# Mutating a minibinder against ribosomal protein uS19

The binder covered a sheet of strands on small ribosomal subunit protein uS19, where exposed nonpolar side chains lie among lysines and an arginine, and reached a nearby helix.

Target sequence: MRSQKKGPFIDTHVLAKIEDMNNRNEKKVVRTWSRRSTIIPEMVGHTLAVHNGKKFIPVYVTENMVGHKLGEFSFTRQFKGHSVKAATETAAKPAR

Starting minibinder, 81 residues: DEIVNLLRELIRRIKRELPPSESRAYLITVARQMKILVMAGGSVQDVESILNFIVEEEPNSPFTKRHIEIYEKFKAIKESQ

This is the structural model for those sequences.
Amino acid sequence: MRSQKKGPFIDTHVLAKIEDMNNRNEKKVVRTWSRRSTIIPEMVGHTLAVHNGKKFIPVYVTENMVGHKLGEFSFTRQFKGHSVKAATETAAKPAR
Amino acid sequence: DEIVNLLRELIRRIKRELPPSESRAYLITVARQMKILVMAGGSVQDVESILNFIVEEEPNSPFTKRHIEIYEKFKAIKESQ
């Protein structure tokens, strides 16, 4: 819970959608441009489609992702790096 | 689980059979998310939402058709429970 106190940045529209879905027991894909929002525990089990500048990349959030930024998993450079494990599996350490 | 193994094998075929390209990289990325969601016990609706990203990217690809077939198997299994 350390991240809660002067906590990580999260866009309010992302947080509101997650809270709403949790309250309704809905599991719908949320599309967002907020690459800079931090992944929080309330997102675990949801899928967020994060825009990478060209397309929405669906990201299923696992517990290992908490504390990282959404944009870390919406790769813009996967093609540019040509299958490189871009620096970079650390940023994407979700279970495969 | 049978569905996860089918998805894993399909991803391996995509990597082996398609030349590197931006579209291939996207297809692999989304297909992996579909597999992860199935492994995590995701609903039919969640998996369908991921499948739609594959369909939008390459509507007529043989690999897209294969993902649809695997999705239909997954849906049939879930609905029988």

From binder helix 2, Tyr26 and Gln33 hydrogen-bonded to the backbone of target Phe56 and Tyr60, respectively. From helix 3, Phe53 lay against target Val29, Arg31, Ala49, Phe56 and Pro58. All structures and binding outcomes here were predicted by computer, not measured.

## Candidate 1: E22D/A25D

E22D/A25D, in helix 2, was predicted to be neutral, so the start remained the running best. Binder Asp22 kept the salt bridge to target Lys54 and added one to Arg77, but lost packing on Lys54 and Phe79. Binder residue 25 traded target Phe79 for Phe75 and Gln78. These exchanges may have cancelled out.

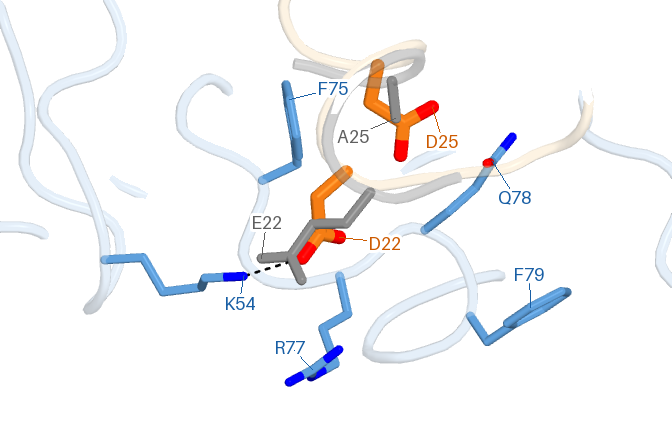
E22D/A25D near target Lys54, Arg77 and Gln78, with old side chains gray, new ones orange and target residues blue. Only one of the repeated predictions is pictured each time, with dashes for its possible hydrogen bonds; the text counts only contacts that most of the models share.

## Candidate 2: I36Y/D46E

I36Y/D46E gave a predicted loss. Binder Ile36 had rested against target Tyr60, while binder Asp46, in helix 3, had grazed target Lys27 and Lys28. Tyrosine may have been too bulky, but the mutant could not be placed reliably.

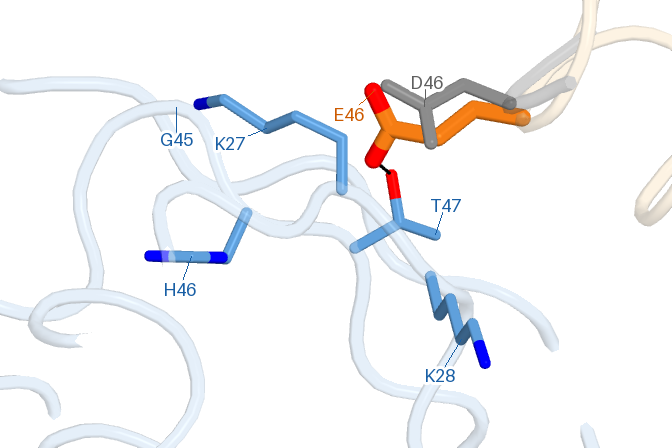
D46E beside target Lys27 and Lys28.

## Candidate 3: E22D/A40E

E22D/A40E was probably a poorer predicted binder, and its placement was uncertain. Because E22D had been tolerated earlier, suspicion fell on binder position 40 in helix 2, where a charged side chain replaced an alanine touching target Tyr60.

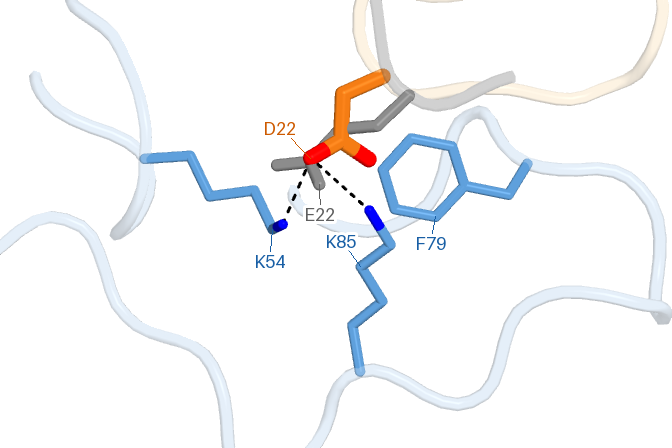
E22D with target Lys54 and Phe79.

## Candidate 4: R32E/A40M

With R32E/A40M, the modelled interaction got weaker. Binder Arg32, in helix 2, had no stable target partner, and no dependable arrangement emerged. Methionine may have crowded target Tyr60, although the charge reversal could also have mattered.

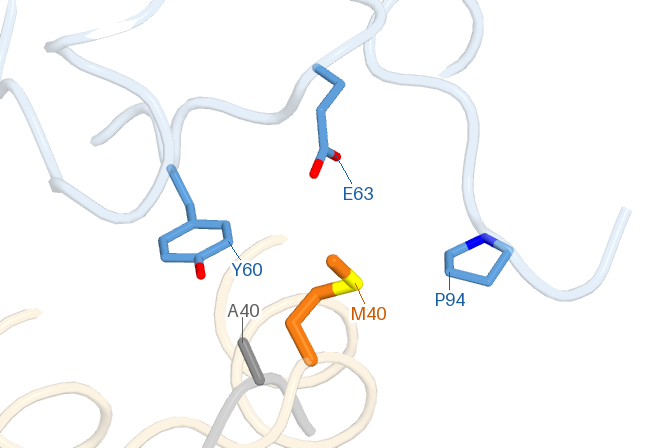
A40M near target Tyr60 and Glu63.

## Candidate 5: P20Y/A40I

P20Y/A40I was predicted to be deleterious. Binder Pro20, in a loop, had only brushed target Phe79. The new contacts were unresolved, but either losing proline's rigidity or putting a branched side chain against target Tyr60 could have hurt.

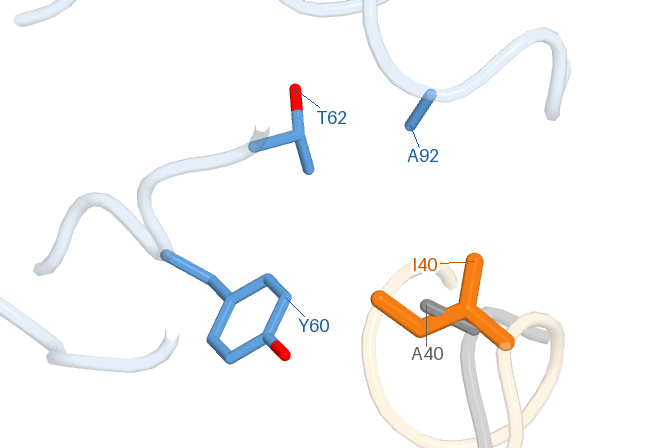
A40I near target Tyr60 and Thr62, with the old binder superimposed on the new pose.

## Candidate 6: T29R/A40L

T29R/A40L brought a large predicted loss and no trustworthy complex. Binder Thr29, in helix 2, had lightly touched target Ile57, and arginine added bulk and charge there. Every enlargement of binder Ala40 had accompanied a loss or probable loss, suggesting limited room, though none was tested alone.

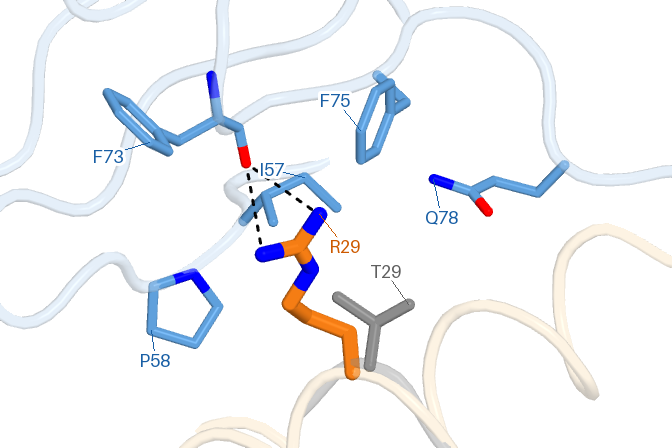
T29R among target Ile57, Pro58 and Phe75.

## Candidate 7: P20T/E57I

P20T/E57I was expected to be a much weaker binder. Besides replacing the loop proline, it removed the helix 3 glutamate that had formed a salt bridge with target Lys55. Isoleucine cannot pair with that charge, a plausible cost, though the new geometry was unclear.

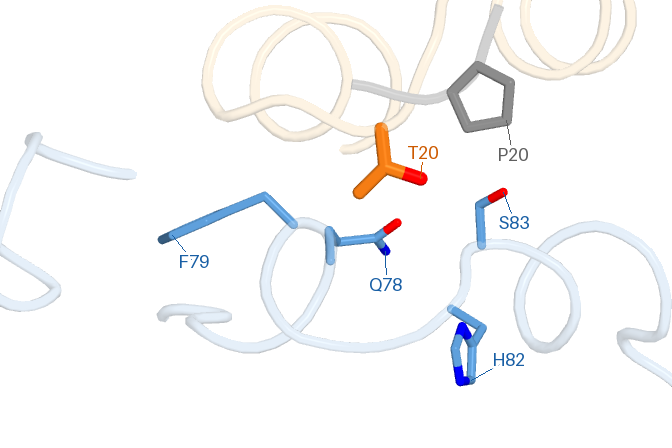
P20T near target Gln78 and Phe79.

## Candidate 8: A25D/S49I

A25D/S49I was predicted to be beneficial and became the running best. Binder residue 25 moved from target Phe79 to Gln78, and binder residue 49, in helix 3, from target Val29 to Thr47. The binder shifted, its Asp46 gaining a salt bridge to target Lys27 while its Phe53 left target Arg31. Isoleucine may have suited the nonpolar sheet better than serine, but its effect was not isolated.

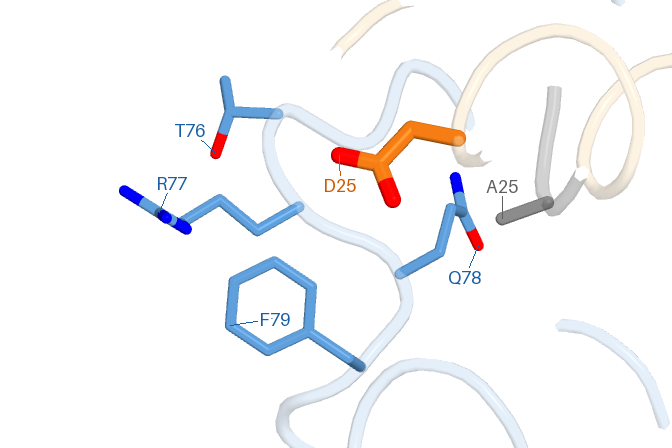
A25D beside target Gln78 and Phe79.

## Candidate 9: T29L/Q33Y

The modelled interaction became far weaker with T29L/Q33Y. Binder Thr29 had by then hydrogen-bonded to target Gln78, while binder Gln33 had touched target Pro58 and bonded to the Tyr60 backbone. Both bonds were probably sacrificed, though no reliable structure confirmed this.

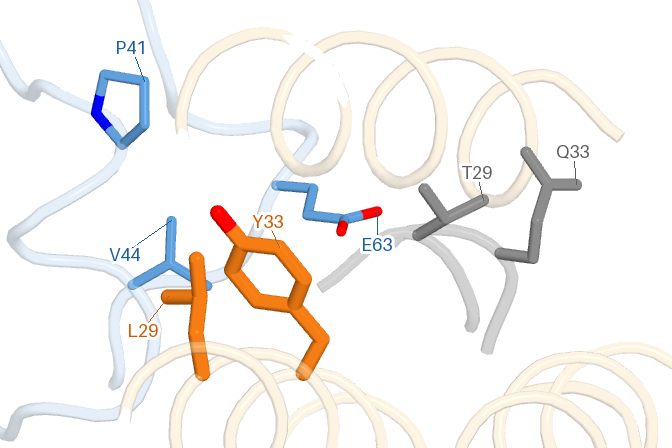
T29L/Q33Y with target Pro41, Val44 and Glu63, the old binder overlaid on the new pose.

## Candidate 10: Y26E/Q33E

Y26E/Q33E was a much poorer predicted binder, with no settled orientation. Binder Tyr26 had lain against target Lys55 and Ile57. Glutamate lacks that ring and, unlike tyrosine or glutamine, normally cannot donate a side-chain hydrogen bond, so both links to the target backbone may have broken.

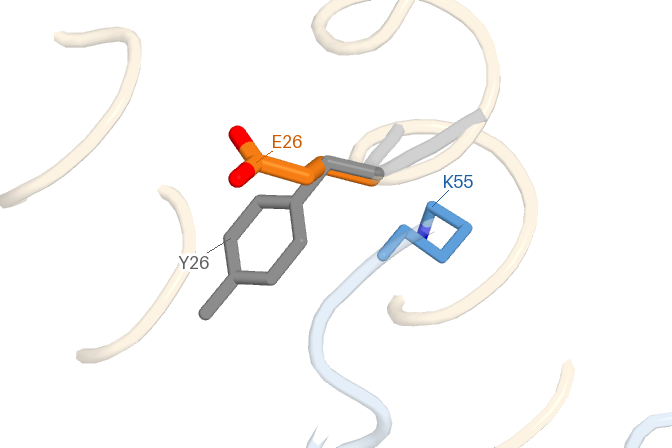
Y26E and target Lys55, with the old binder superimposed on the new pose.

## Candidate 11: Y26F/L51I

Y26F/L51I yielded a predicted gain and was carried forward. Binder Phe26 still touched target Lys55 but lost Ile57 and the bond to Phe56. Binder residue 51, in helix 3, made no steady target contact before or after. Nearby, binder Ile49 gained target Val29, and binder Phe53 gained target Arg31 and Phe56, so better seating of helix 3 may have outweighed the losses.

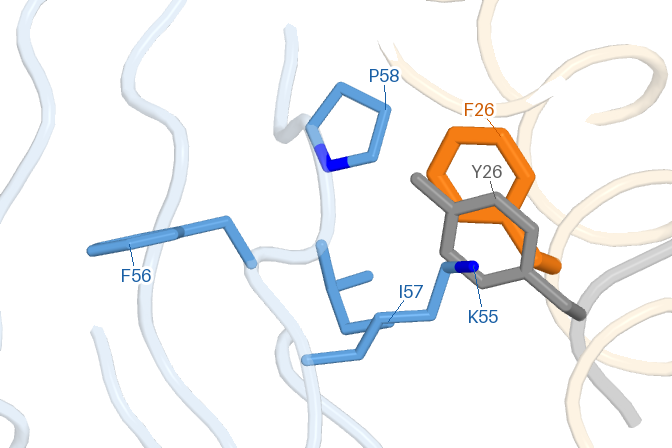
Y26F alongside target Lys55, Phe56 and Ile57.

## Candidate 12: I36Q/F53Y

I36Q/F53Y was predicted to be strongly deleterious. Binder Gln36 turned a marginal contact with target Thr62 into a hydrogen bond, and binder Tyr53 bonded to the backbone of target Phe56. However, binder residues 49 and 53 both left target Val29, and binder Glu57 lost a salt bridge to target Arg31. Polar groups are costly to bury, and the new bonds apparently did not compensate.

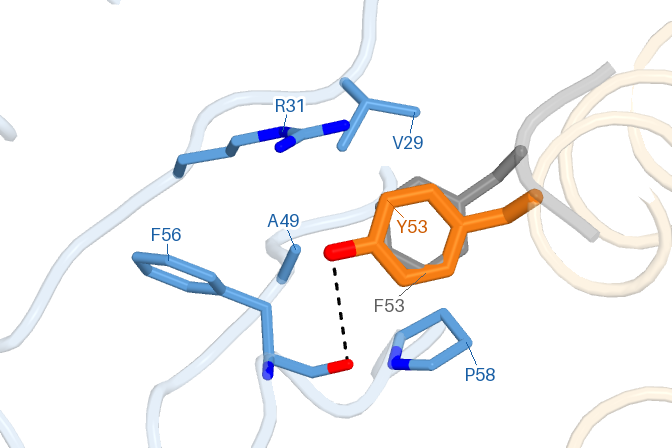
F53Y among target Val29, Arg31 and Phe56.

## Candidate 13: D25Y/D46W

A large predicted loss followed D25Y/D46W. Binder Asp25 had only skimmed target Arg77 and Gln78, but binder Asp46 had paired with target Lys27 and touched Tyr60. Replacing acids with large rings near positive charges was a likely cause, although the resulting contacts were uncertain.

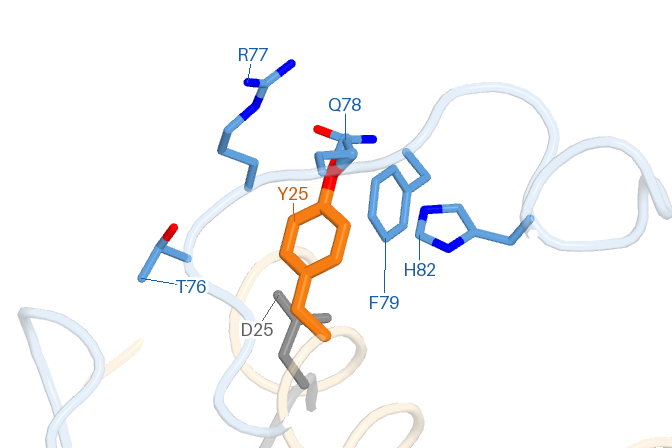
D25Y near target Arg77 and Gln78.

## Candidate 14: L37G/E58W

L37G/E58W left the modelled interaction about unchanged and was not kept. Binder Gly37, in helix 2, nearly lost leucine's contact with target Tyr60. Binder loop residue 58 exchanged a salt bridge to target Lys55 for packing and a backbone hydrogen bond at Ala92. As the binder shifted, new contacts with the target's tail may have offset losses on the sheet.

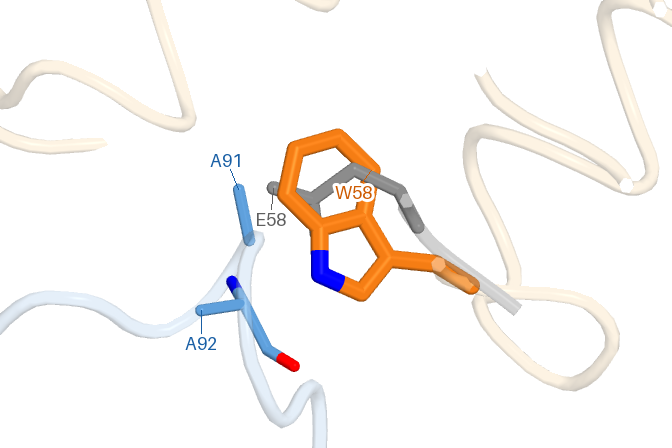
E58W by target Ala91 and Ala92, with the old binder overlaid on the new pose.

## Candidate 15: K35A/L37A

K35A/L37A, in helix 2, was expected to be a far weaker binder and could not be positioned with confidence. Binder Lys35 had lacked a steady target contact, and binder Leu37, though touching target Tyr60, had just tolerated glycine. The contacts did not explain this result.

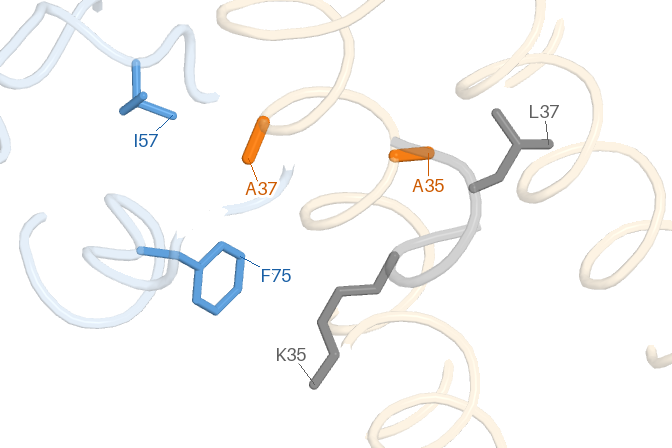
K35A/L37A with target Ile57 and Phe75, the old binder superimposed on the new pose.

## Candidate 16: F26Y/L37A

F26Y/L37A was a better predicted binder and became the running best. Binder Tyr26 recovered target Ile57 and the Phe56 backbone bond and added Pro58, while binder Ala37 still reached target Tyr60, now joined by binder Ile50. The restored hydroxyl may have helped in this setting, but both directions of the ring swap had accompanied gains, each with a partner mutation.

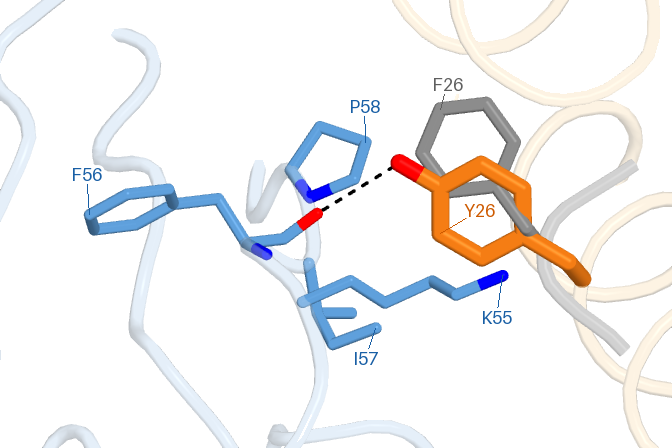
F26Y against target Lys55, Phe56, Ile57 and Pro58.

## The resulting design: A25D/L37A/S49I/L51I

Candidate 16 was the overall best, with a confidently modelled interface and far stronger predicted binding than the start.

Final sequence: DEIVNLLRELIRRIKRELPPSESRDYLITVARQMKIAVMAGGSVQDVEIIINFIVEEEPNSPFTKRHIEIYEKFKAIKESQ

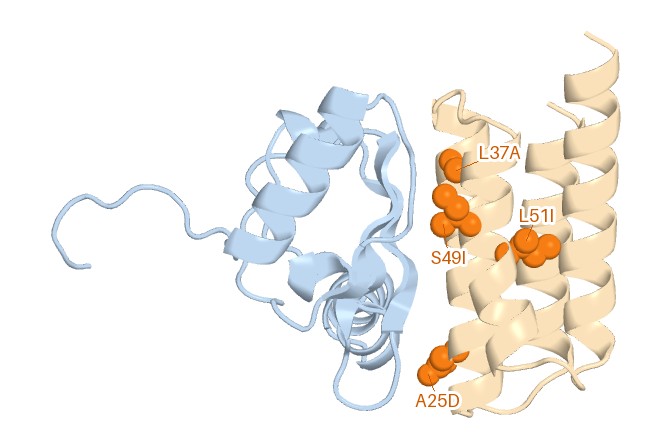
The final complex, with the target pale blue, the binder pale orange and side chains differing from the start as orange spheres.

## What the target wanted from a binder

The predictions favored an aromatic ring at binder position 26, beside target Lys55, and glutamine at binder position 33, bonding to the backbone of target Tyr60. Nonpolar binder residues Ile49, Ile50 and Phe53 covered the sheet. Around them, acidic binder residues Glu22, Asp46 and Glu57 paired with target Lys54, Lys27 and Lys55, respectively. Binder position 37 could be small, depending on the accompanying mutation.

The predictions disfavored enlarging binder Ala40, replacing Gln33 or Ile36, putting glutamate at 26 or tyrosine at 53, and exchanging the acids at 46 or 57 for hydrophobic residues. Because mutations came in pairs, each of these preferences remained an inference.